Minibinder variants against a bacterial PD-(D/E)XK nuclease domain-containing protein

The target was a PD-(D/E)XK nuclease domain-containing protein from bacteria.

Target sequence: MGPERKAEIVTESNVLQLVPPPRQLPELISAMRSWDPGGIGAWVLATQAQLPLTAEECRLLAQKMETVELSALEFERVIALVGLSLGLDCRRRLTVGKTIYGKDREVDVLFRDARNGNRLAVEAKYQRVTGTADEKLPYAVLNLATLPLPGVIVYGGGGFHQGALHWLCANTRATDICRLADWLTVFFAL

Starting binder sequence: MTFKELMREFEKFKAKHGKSSLAFVVEGRLSHFEGKEPKDFTAKDRKKFRKAVKFAESENERSGGLYADAVRALREFLRDVEEEGRR

All structures were modeled, and every statement about binding is a prediction drawn from those models rather than a measurement.

The first design carried R29S, and its predicted binding was stronger. In binder helix 2, R29 had rested against target V186 and A189 and hydrogen-bonded to the V186 backbone. Serine kept only the packing on V186, while binder H32 settled against A189. A shorter side chain may have let the helix fit better. This design became the parent sequence.

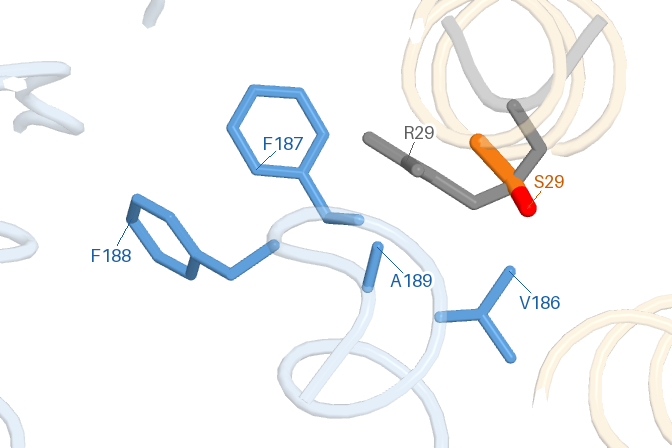
R29S near target V186 and A189, with the old side chain in gray, the new one in orange and target residues in blue. Dashes in these pictures mark polar contacts in a single prediction; the text counts only contacts that most of the models share.

S20M+F55Y+E59Y was predicted to bind far more weakly than the parent sequence. In helix 3, Y59 could not replace the salt bridge from E59 to target R179, although Y55 still lay against target D182, W183 and V186. The binder loop holding positions 19 and 20 also lost backbone hydrogen bonds to target T172 and A170. The cost could not be assigned to any one substitution, and none was kept.

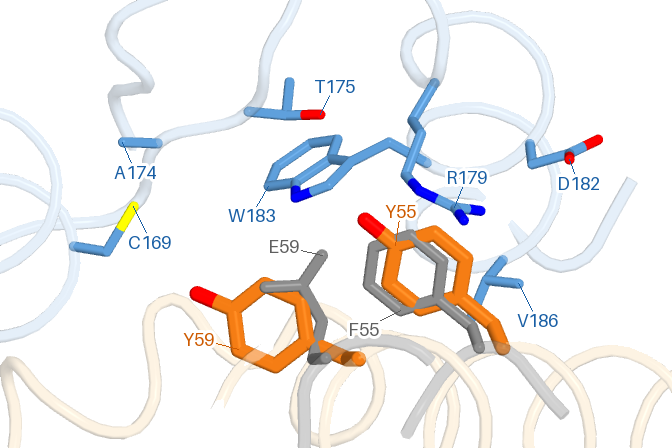
F55Y and E59Y with target R179, D182, W183 and V186.

K51E+A52K+F55W, all in helix 3, gave a much poorer predicted binder and was dropped. In the parent sequence, A52 and F55 both touched target V186, and K51 grazed the same area. Lysine and tryptophan might have crowded this hydrophobic patch, but the binder could not be placed reliably, so there were no new contacts to check.

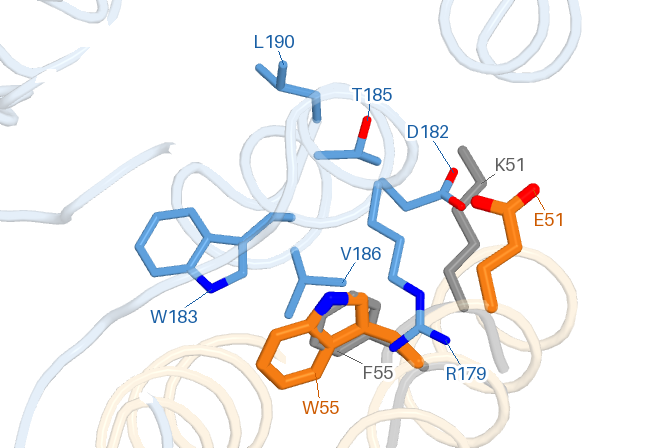
F55W and K51E with target W183, T185, V186 and L190.

With E59L alone, predicted binding was far weaker. Leucine made no lasting contact with the target, and the loss of the salt bridge to target R179 was accompanied by binder F55 and S58 losing their hold on that arginine. The negative charge appeared to anchor this part of helix 3, and E59 stayed.

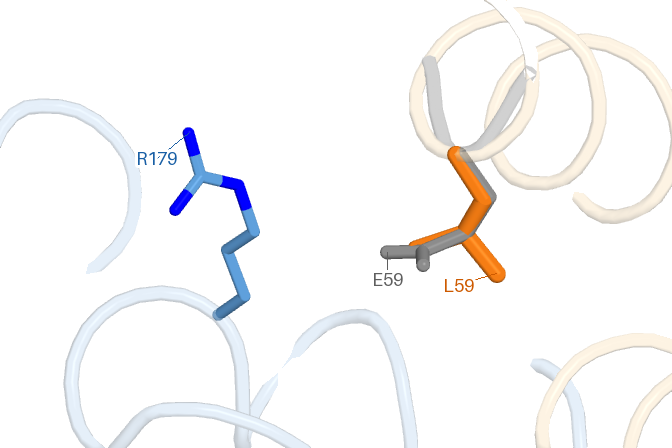
E59L beside target R179.

S21L+K48D+R62T was predicted to bind more weakly and was not kept. Near the start of helix 2, S21 had hydrogen-bonded to target W183 and the backbone of C169, T172 and A174. Leucine merely leaned on W183, and the preceding binder loop lost its backbone bonds too. In helix 3, T62 gave up a salt bridge to target D176, and D48 retained only target A189. New packing by binder F24 evidently did not offset the combined losses.

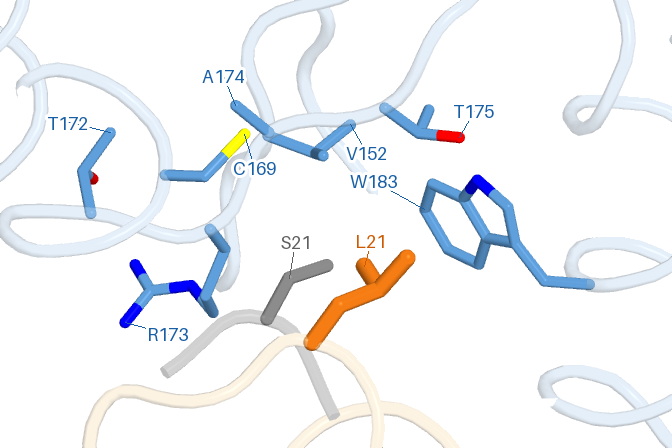
S21L among target C169, T172, A174 and W183.

K19S left predicted binding about the same. Like lysine, serine at this loop position touched target N171 and formed a backbone hydrogen bond with target T172, suggesting that the main chain mattered more than the side chain. The parent sequence kept K19.

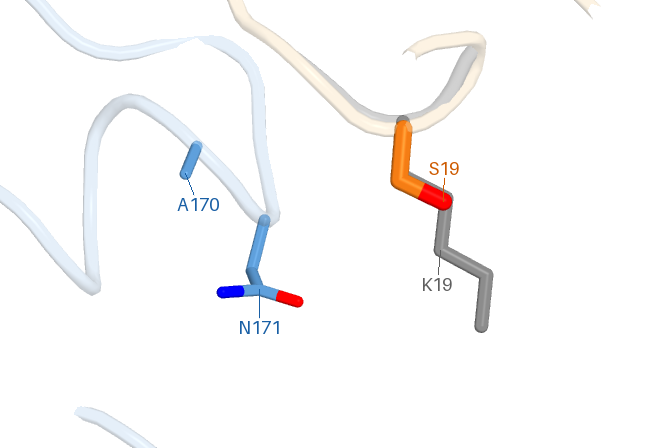
K19S beside target A170 and N171.

S21D made a far poorer predicted binder and was discarded. Aspartate preserved the hydrogen bonds to target C169, A174 and W183, but lost the one to T172 and the close fit against C169, R173 and A174. Binder S20 also came away from target A170. This snug site probably had difficulty accommodating a larger, charged group, which is costly to remove from water.

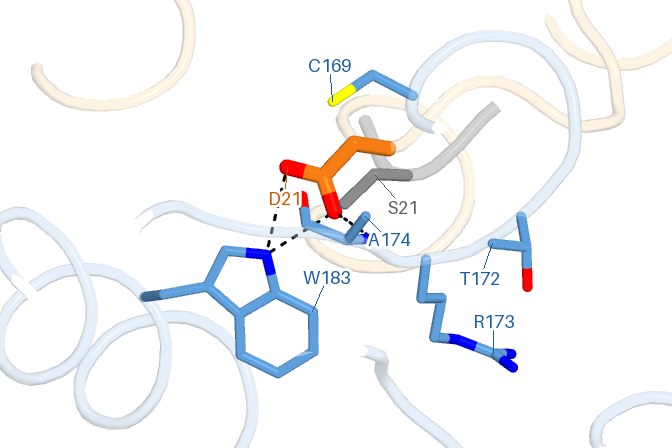
S21D among target C169, T172, R173, A174 and W183.

The V26I design was predicted to bind more tightly. Valine at this helix 2 position had no consistent target contact, and isoleucine only brushed target V186, so the contacts explained little. The extra methyl group may have improved local packing, or isoleucine may have suited the helix better. V26I joined R29S in the parent sequence.

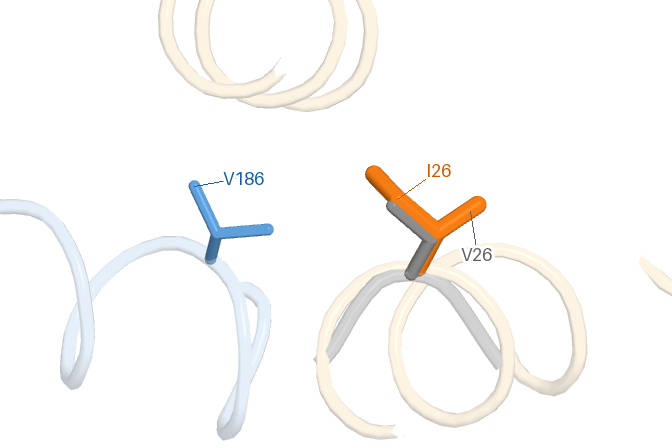
V26I near target V186.

Predicted binding was essentially unchanged by K48I. Isoleucine removed a positive charge near target R115 and still touched target A189, but lost the hydrogen bond to its backbone and the contact with L190. Meanwhile, binder K44 approached R115, and binder K51 bonded to the L190 backbone. These changes may have canceled out, and K48 was retained.

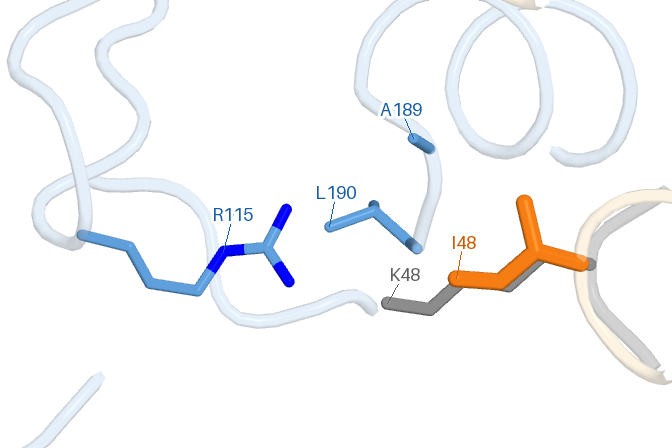
K48I with target R115, A189 and L190.

F3W+F24Q+S29N was a better predicted binder. In helix 2, Q24 kept the contact that phenylalanine had made with target R173 and added a hydrogen bond to it. Where S29 had come to only graze target V186, N29 packed against it and bonded to its backbone. Binder K51 gained a bond to the target backbone as K48 lost one. Position 3, in helix 1, made no regular target contact before or after. The new polar contacts in helix 2 were a plausible cause, though the substitutions were not separated here. All three entered the parent sequence.

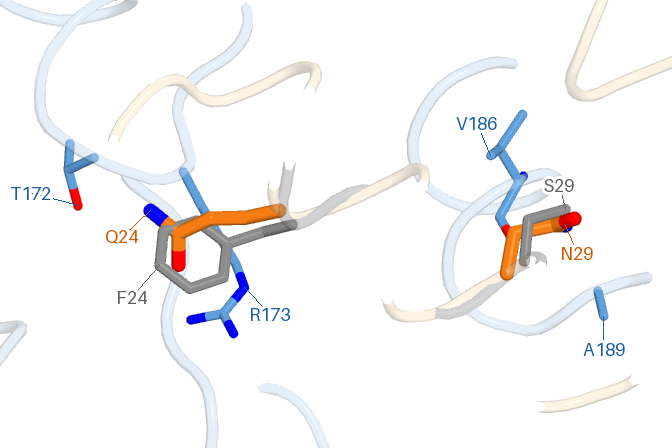
F24Q and S29N with target T172, R173, V186 and A189.

Q24V weakened predicted binding. Valine still lay against target R173 but could not hydrogen-bond to it, and binder S21 lost its packing on target C169. This supported a role for the glutamine amide beyond filling space, and Q24 stayed.

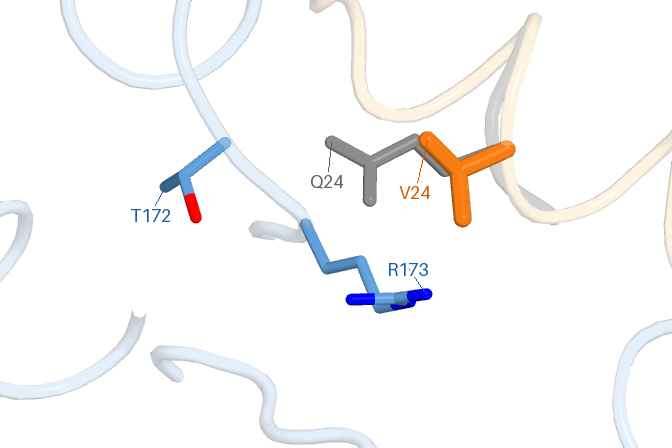
Q24V beside target T172 and R173.

The E59D design was predicted to bind about as tightly as the parent sequence, which kept E59. The shorter aspartate still formed the salt bridge with target R179. Set beside E59L, this suggested that charge mattered more than length at this position.

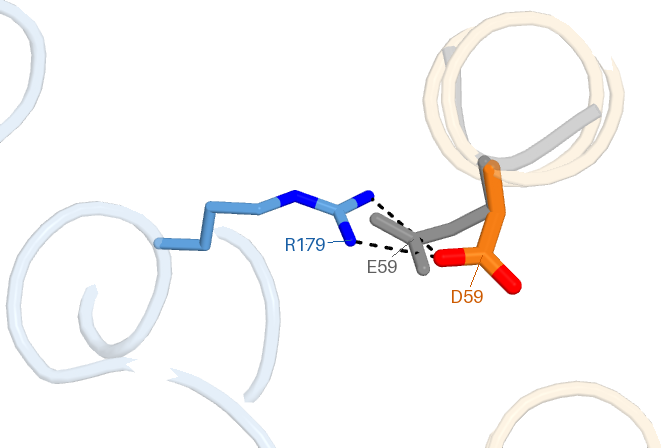
E59D beside target R179.

For S20Q+K48M+K51T, predicted binding was much weaker, and the design was set aside. Q20 still touched target A170 but lacked the backbone hydrogen bond, while T51 lost the bond to target L190 and only skimmed T185 and V186. M48 preserved the packing on target A189 and L190. Since K48I had been tolerated, the other two positions were likelier causes, although neither was isolated.

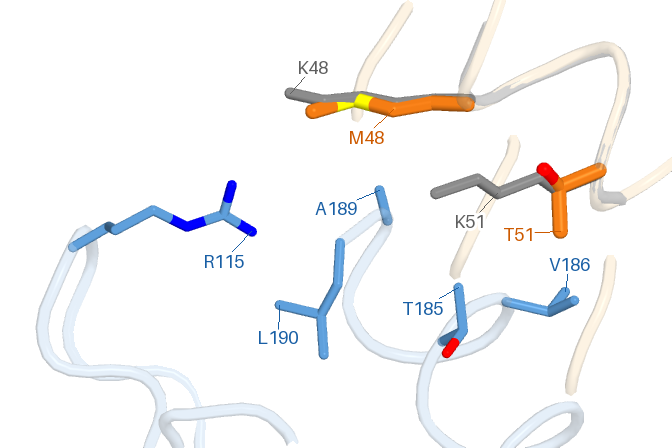
K48M and K51T with target R115, T185, A189 and L190.

S20K made no appreciable difference to predicted binding and was not adopted. Lysine stayed against target A170 but lost the backbone hydrogen bond, just as glutamine had. That bond therefore seemed dispensable, which pointed to K51T, or to the combination, as the source of the previous design's decline.

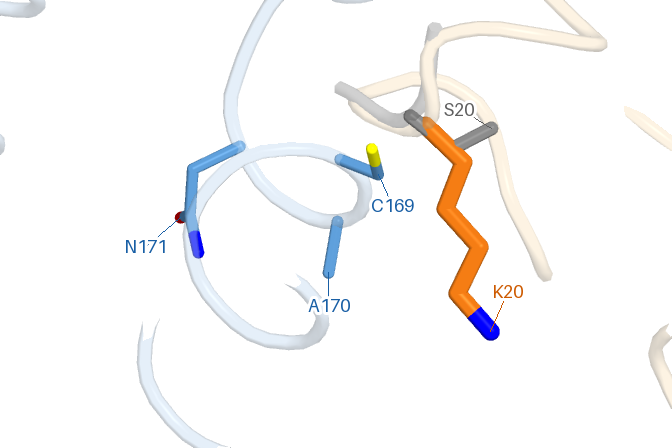
S20K near target C169, A170 and N171.

S20A+Q24F+H32N was a poorer predicted binder, so the parent sequence stood. A20 preserved the loop's contacts with target A170. F24 lost the hydrogen bond to target R173, and N32, in helix 2, scarcely reached target A189, where histidine had packed. The result agreed with Q24V, though H32N may have contributed as well.

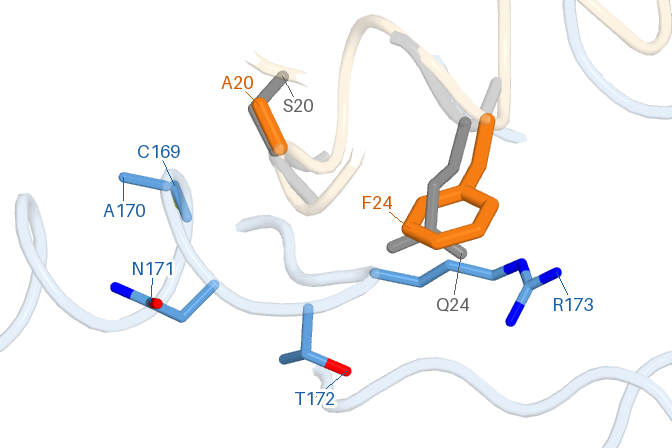
S20A and Q24F with target A170, T172 and R173.

K19F+N29W+H32D was predicted to bind far more weakly and was not carried forward. The original residues had contacted target N171 and T172, V186, and A189, respectively. No dependable bound arrangement emerged for the variant, leaving the cause uncertain. Excess bulk at position 29 would be consistent with the earlier advantage of serine over arginine.

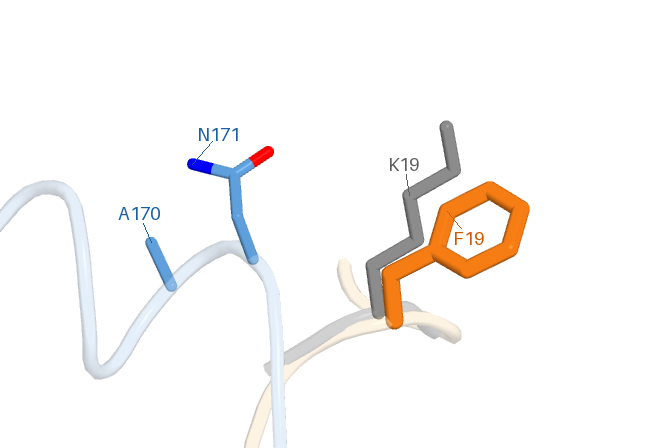
K19F beside target A170 and N171.

The best design of the series differed from the start by F3W+F24Q+V26I+R29N. Its predicted binding was far stronger than that of the starting binder, and its interface was modeled with confidence.

Final binder sequence: MTWKELMREFEKFKAKHGKSSLAQVIEGNLSHFEGKEPKDFTAKDRKKFRKAVKFAESENERSGGLYADAVRALREFLRDVEEEGRR

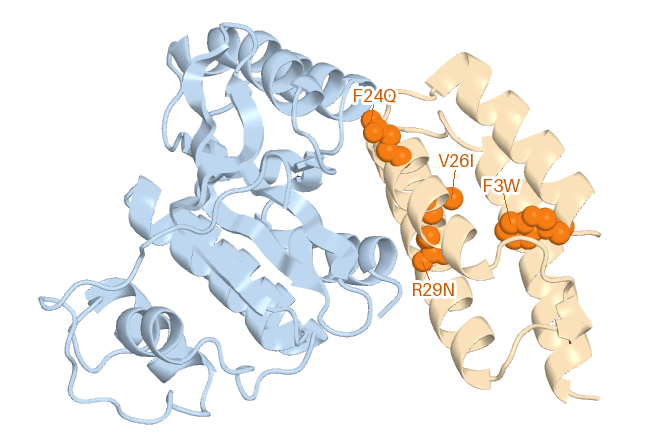
The final complex, with the target in pale blue, the binder in pale orange and side chains that differ from the start as orange spheres.

Overall, the predictions favored a binder that covered the hydrophobic patch around target W183 and V186 and surrounded it with well-matched polar contacts. Binder V25, A52 and F55 supplied the nonpolar cover, with isoleucine preferred to valine at nearby position 26. Along helix 2, the favored residues were a small serine at 21 to nestle against target C169 to A174, a hydrogen-bonding glutamine at 24 for target R173, and a compact polar residue at 29 beside target V186. Helix 3 needed an acid at 59, either glutamate or aspartate, to pair with target R179. Binder H32, K51 and R62 also made contacts that looked worth keeping, though they were changed only in combinations.

Binder positions 19, 20 and 48 each tolerated a single substitution. The clearest things to avoid were aspartate at 21, a hydrophobic residue at 24 and loss of the charge at 59. With less certainty, the predictions also disfavored bulky residues at 21 and 29, and added size or charge at 52 and 55.